Q: The target is a bacterial YbgC/FadM family acyl-CoA thioesterase: MQIRVYYEDTDTGGIVYHSNYLNFCERARSETFFQKGLSPDMPTGGFVVKKIIANYLKPAKLGDLLDVKSSLKQIKAASFILIQSVYKDDIKLFEAEIILAYINREGHPQKIEDELKEIIVSLFDG

The starting nanobody, numbered sequentially, is: EVQLVESGGGLVEAGGSLRLSCVASGLTSSIKVMAWFRQVPGQEREFVSHINTSDGSTYYADSVKGRFTISRDNAKNAMYLQMNELKPDDTAVYYCAAARFPFLIAIGEIAYPFWGQGTQVTVSS

Predicted starting complex, target first:
């Protein structure tokens, strides 16, 4: 998924503010669903970020065209783990391990249905 | 396992109507969404409409809105597509599809593990 860096994404020093890499990652996750004709909004609940381990390798700046890549690391009973990386050209700028917990409408963890697990694998395993 | 059988296809003149049927059999209690797709040879399958099996909510592709109506008879495990004001561009093989996971909007084939064999609809000018 490609993202252009705009003024709103940068700090006063003209580089991408660190939290905005996480927003880029969220857009990429949601776009993976949309590009396959799915809404990530589900009547059973949804996925929320439980944990992020982020590495900030090189800065991105105003006007950069970034490529966000997502790969499935692991799928568990009530969560799955993505590795999401942000590139400028072929240079990796950012990488994060992101744990997504499956939460019901009442805010409690729930088991990922087998049918949904198969779809997650199809969306992100590749 | 779920099996889907379409019927009701045929030849019709532009401006005419057809009603397609899809009957589900097997482990039908697991079905949460049923859908119609269509395919012109050499093209990808195109989403037409889907219906939620529990609350009856419907969703339509823009190309068929106002002309096509999807409906369901839960007692018969059947889904219908009423096609009115048919155009030559509606000529395709129409497929019934079913899903076990209830995405609110599921216009991609990835959502549907179960498919029928298709029924031909031909609209002559």

A: All structures and binding effects here are computed predictions, untested by experiment.

Q: Is the nanobody with L104Y, I105R and E109P expected to keep, gain or lose binding?

A: It is likely to gain a great deal. All three sit in CDR3. Leu104 rests against the target's Asp41 and Pro43; Tyr104 also reaches target Met42 and Arg105, hydrogen bonding to the latter. The binder's own Arg105 retains isoleucine's backbone bond to target Ser39 and adds packing against Leu38 and Ser39. Position 109 makes no lasting contact either way. Longer reach plausibly helps, though the credit cannot be divided. All three replacements carry forward.

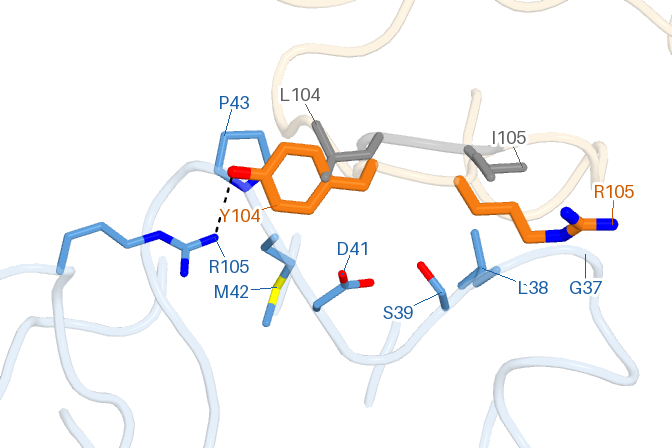
L104Y and I105R near target Leu38, Ser39, Met42 and Arg105, with old side chains gray, new ones orange and target residues blue. Each close-up shows one of several predicted models, with close polar atoms joined by dashes; the discussion ignores those that don't recur across predictions.

Q: Does adding F101L, R105E and A111R weaken the interaction?

A: Yes, the predicted interaction weakens sharply. In the best design so far, Phe101 lies against target Met42, Glu113, Glu115 and Leu116, binder Arg105 holds Leu38 and Ser39, and Ala111 grazes the target. The variant has no reliable bound arrangement, so its contacts cannot reveal the cause.

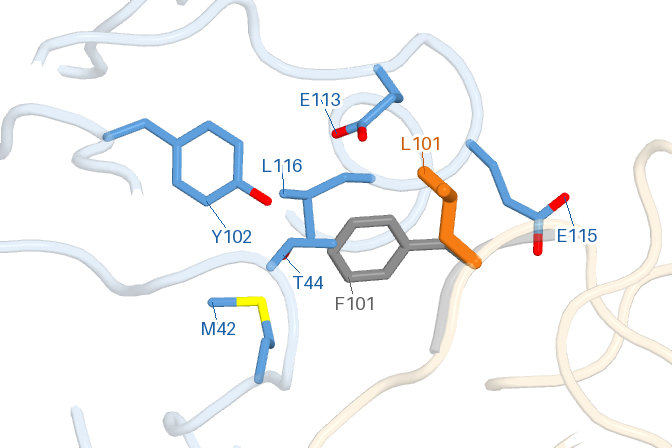
F101L overlaid on the earlier pose, near target Met42, Glu113, Glu115 and Leu116.

Q: Pick the word for binding with P102R: stronger or weaker?

A: Stronger, by prediction, so it carries forward. Pro102 packs against target Pro43, whereas arginine only brushes Met42 and Pro43. The binder's Tyr104 gains a backbone hydrogen bond with target Asp41 and loses its packing against target Arg105. Removing proline's rigid ring may let the loop settle differently.

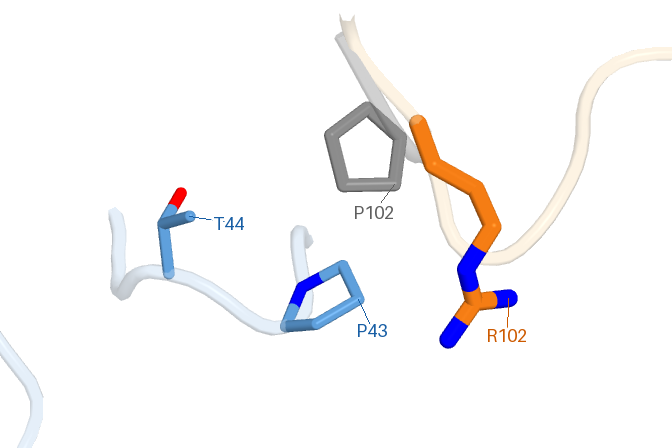
P102R beside target Pro43 and Thr44.

Q: Should I expect A99R, R100N and Y104D to keep, gain or lose binding?

A: Expect a large loss. Beforehand, Ala99 skims target Glu115, Arg100 bonds to it through the backbone, and Tyr104 covers target Asp41, Met42 and Pro43. The variant cannot be placed with confidence. Aspartate removes the ring and could repel Asp41, but the other replacements may also contribute.

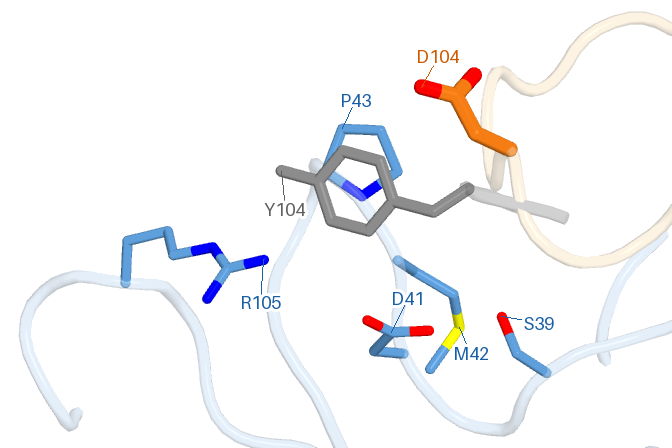
Y104D overlaid on the earlier pose, near target Asp41, Met42, Pro43 and Arg105.

Q: Do Y104L, R105G and I107T weaken the interaction?

A: Yes, greatly, in the prediction. Leu104 still meets target Asp41, Met42 and Pro43 but lacks the hydrogen bonds to Asp41 and target Arg105. Gly105 gives up target Leu38 and Ser39, merely grazing Gly37. Thr107 keeps the backbone bond to Gly37 without isoleucine's packing. Together these losses probably loosen the hold on this target loop.

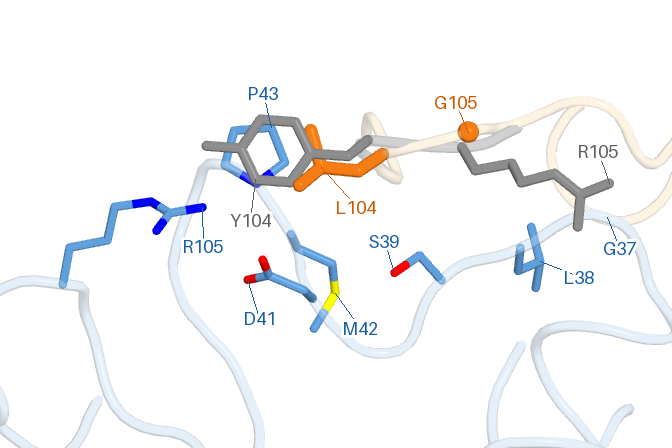
Y104L and R105G near target Gly37, Leu38, Ser39, Asp41 and Arg105.

Q: With F101L, R102M and I107M, is binding stronger or weaker?

A: Weaker, as modelled. Leu101 retains most of phenylalanine's partners but loses target Glu113. Met102 touches as lightly as arginine, and Met107 keeps the backbone bond to target Gly37 but not the packing. The binder's Phe103 also loses target Leu116, suggesting a generally less snug fit.

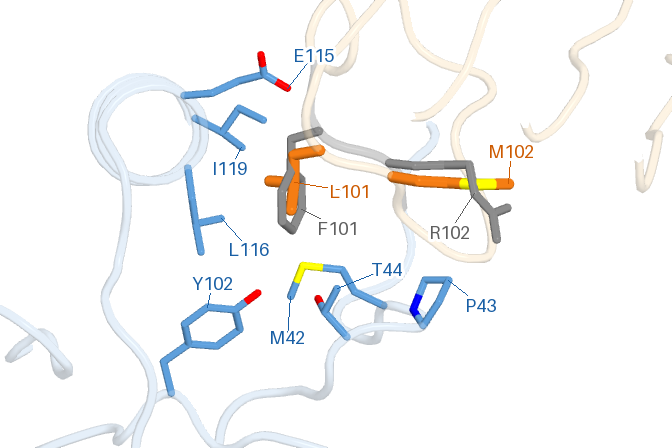
F101L and R102M near target Met42, Pro43, Glu115 and Leu116.

Q: Are R100I, F101W and R105Y expected to keep, gain or lose binding?

A: They are likely to lose a great deal. Arg100 and Phe101 normally make backbone hydrogen bonds to target Glu115, and binder Arg105 does so with target Ser39. No dependable arrangement emerges for the variant. The bulky new rings may crowd the interface, but that is conjecture.

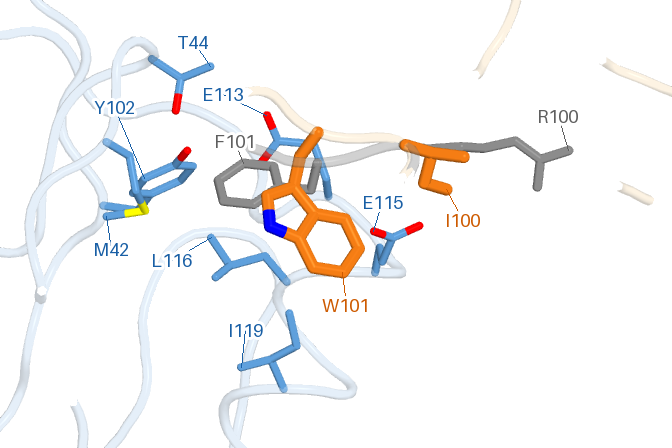
F101W and R100I overlaid on the earlier pose, near target Met42, Glu113, Glu115 and Leu116.

Q: Does F103I alone weaken the interaction?

A: Yes, predicted binding falls steeply. Phe103 nestles among the target's Phe33, Leu38, Met42, Leu116 and Ile119, while the isoleucine variant has no convincing placement. Isoleucine is also hydrophobic, but smaller and branched, so this patch appears to need a broad, flat ring.

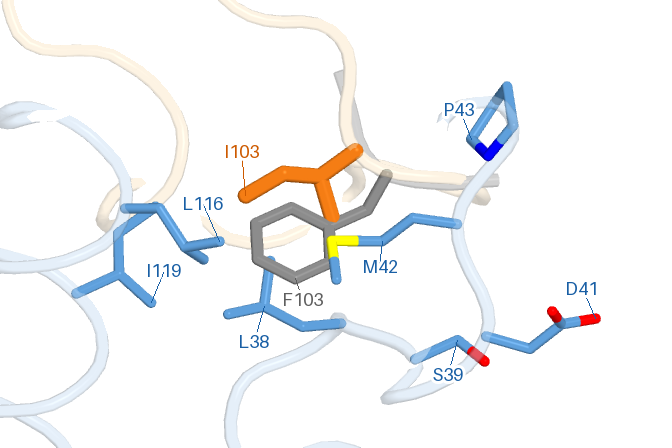
F103I among target Leu38, Met42, Leu116 and Ile119.

Q: Which word fits F114Y: stronger or weaker?

A: Neither; predicted binding is about equal. Both rings at this CDR3 position only graze target Glu115, so the added hydroxyl seems to have little to do. The best design so far keeps Phe114.

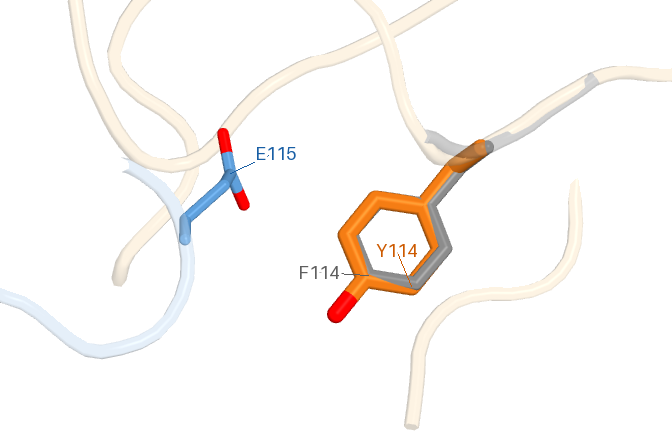
F114Y beside target Glu115.

Q: Would R102W, G108T and A111I keep, gain or lose binding?

A: A large loss is likely. Arg102 and Ala111 touch the target only lightly, and Gly108 bonds backbone to backbone with target Gly37. The variant's contacts are too uncertain to read. Each replacement adds bulk, and threonine may resist a backbone shape that glycine allows, but this round isolates none of them.

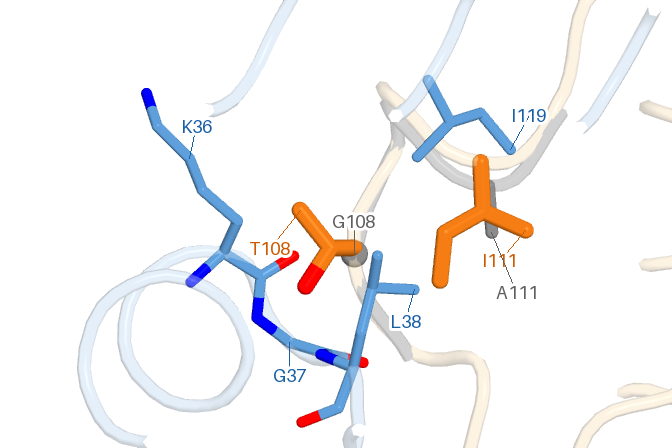
A111I and G108T overlaid on the earlier pose, near target Lys36, Gly37, Leu38 and Ile119.

Q: Does I110V weaken the interaction?

A: Yes, it weakens the modelled interaction. Ile110, in CDR3, spans the target's Lys36, Leu38, Ser122 and Leu123; valine holds only Leu38. Being one carbon shorter apparently puts the target's helices out of reach.

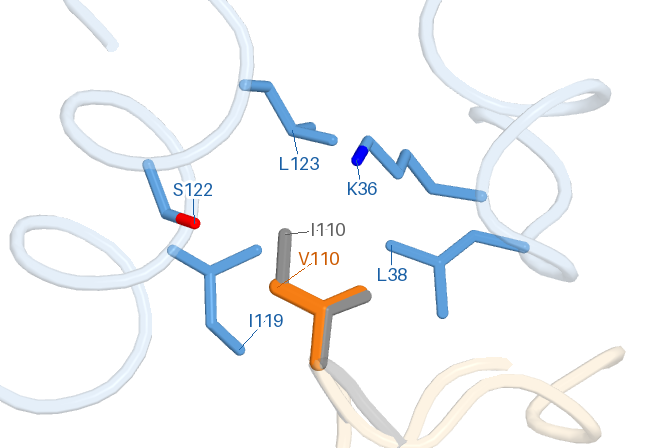
I110V near target Lys36, Leu38, Ser122 and Leu123.

Q: Stronger or weaker with S54G, R102I and I107T?

A: Weaker, by prediction. Position 54, in CDR2, has no stable target contact before or after. Ile102 packs against target Pro43, which arginine only brushes, and Thr107 trades packing against target Gly37 for another hydrogen bond. However, Tyr104 loses its backbone bond to target Asp41, and binder Arg105 loses its Leu38 packing and backbone pairing with Ser39. Those losses may outweigh the local gains.

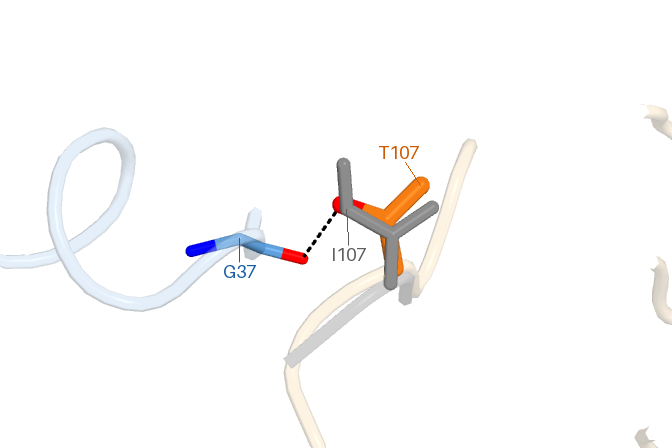
I107T beside target Gly37.

Q: Is F114I expected to keep, gain or lose binding?

A: It is likely to keep it. Isoleucine gives up phenylalanine's faint contact with target Glu115, while binder Arg100 gains a salt bridge to that residue. The new charge pair brings no clear net benefit, and Phe114 stays.

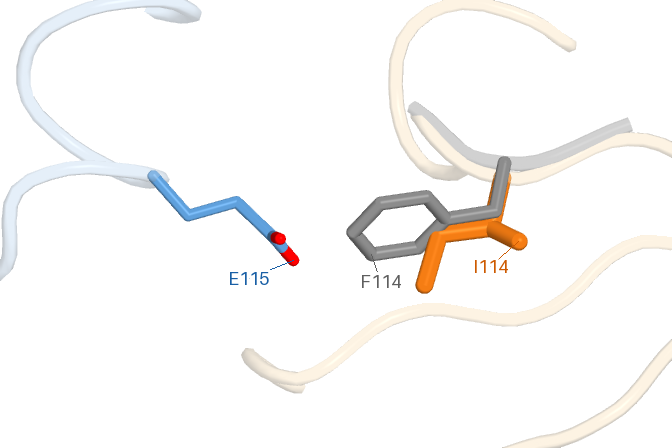
F114I beside target Glu115.

Q: Does R105F in the binder weaken the interaction?

A: Yes, computed binding weakens. Phenylalanine preserves the backbone bonds and packing with target Ser39 but leans on Gly37 instead of Leu38, and binder Tyr104 gains a backbone bond to Ser39. The contacts do not clearly explain the decline; losing Leu38 or the positive charge might matter.

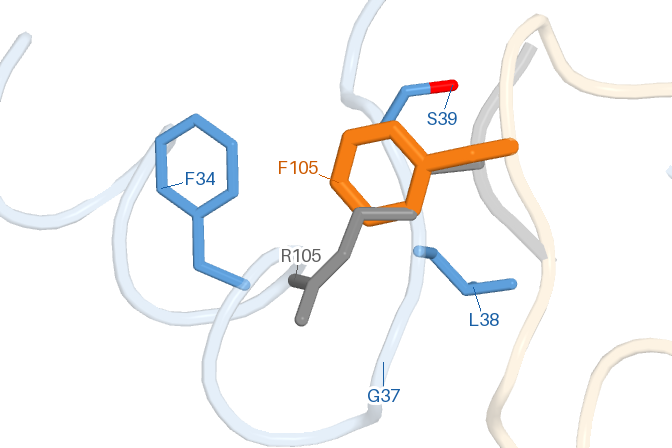
R105F near target Phe34, Gly37, Leu38 and Ser39.

Q: Pick the word for A106N: stronger or weaker?

A: Much weaker, as predicted. Ala106 sits in light contact with target Gly37 and Leu38, and the asparagine variant finds no trustworthy placement. Since the neighboring binder residues bond to the target's backbone, there may be little room for a larger, polar side chain.

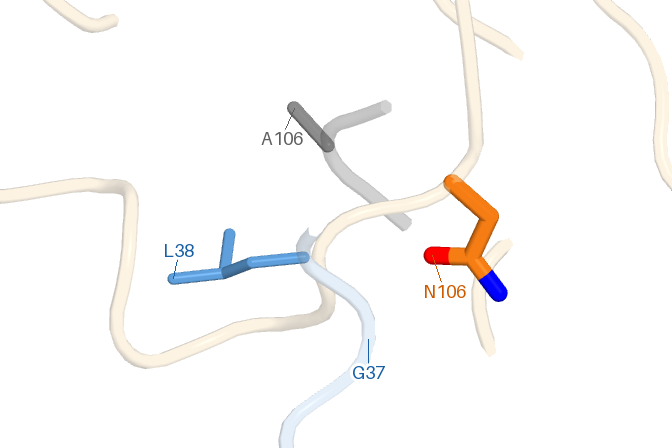
A106N overlaid on the earlier pose, beside target Gly37 and Leu38.

Q: Should F103L keep, gain or lose binding?

A: It is likely to lose heavily. Phenylalanine's seat among target Phe33, Leu38, Met42, Leu116 and Ile119 gives way to an uncertain arrangement. Leucine branches differently from isoleucine yet fares similarly, which points to the missing ring.

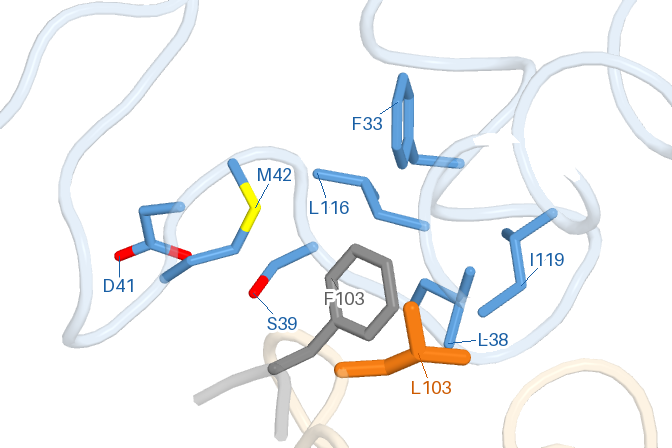
F103L overlaid on the earlier pose, among target Phe33, Leu38, Met42, Leu116 and Ile119.

Q: Do F103W, Y104F and R105N weaken the interaction?

A: Yes, the predicted interaction weakens. Trp103 keeps phenylalanine's hydrophobic partners, consistent with a preference for rings. Phe104 packs against target Asp41, Met42, Pro43 and Arg105 but lacks tyrosine's hydrogen bonds. Asn105 lets go of target Leu38 and Ser39 and only skims Gly37. The lost bonds are a plausible cause, though tryptophan's own effect is unknown.

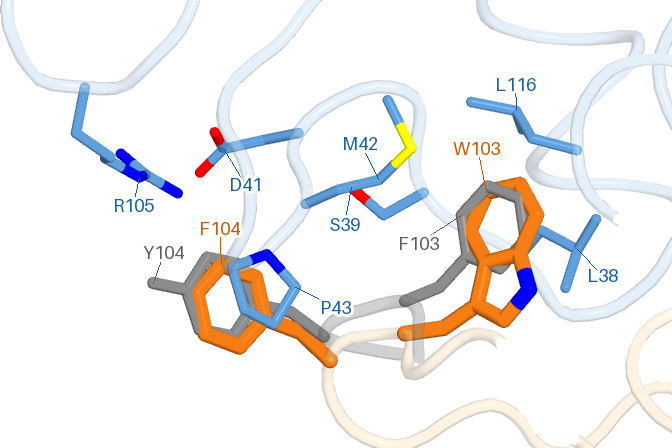
F103W and Y104F near target Leu38, Asp41, Met42, Pro43, Arg105 and Leu116.

Q: Which design is best overall?

A: The one carrying P102R, L104Y, I105R and E109P: EVQLVESGGGLVEAGGSLRLSCVASGLTSSIKVMAWFRQVPGQEREFVSHINTSDGSTYYADSVKGRFTISRDNAKNAMYLQMNELKPDDTAVYYCAAARFRFYRAIGPIAYPFWGQGTQVTVSS

It is predicted to bind far better than the starting nanobody, with moderate confidence in the modelled interface.

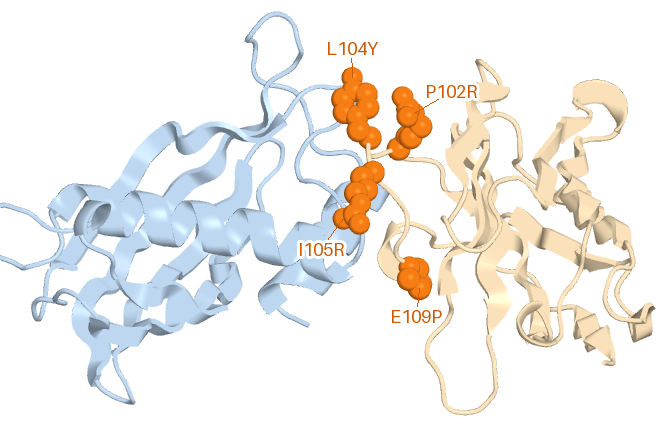
The whole final complex, with the target pale blue, the binder pale orange and side chains that differ from the start as orange spheres.

Q: What does this target want from a binder?

A: The predictions favor a CDR3 that covers a hydrophobic patch while pairing its backbone with the target's Gly37, Ser39 and Asp41. Single replacements give the clearest guidance on the binder: an aromatic Phe103 for the patch, Ile110 long enough to reach target Ser122 and Leu123, a small Ala106, and arginine over proline at 102 and over phenylalanine at 105.

Combined replacements suggest, less firmly, keeping Phe101 against target Met42 and Glu115, Tyr104 for both packing and hydrogen bonding, and Ile107 and Gly108 beside target Gly37. Pro109 has no demonstrated role of its own, and position 114 tolerates both tyrosine and isoleucine.

The predictions disfavor aliphatic side chains at 103, shortening 110, asparagine at 106, and combinations that disturb the backbone hydrogen bonds along the target's loop.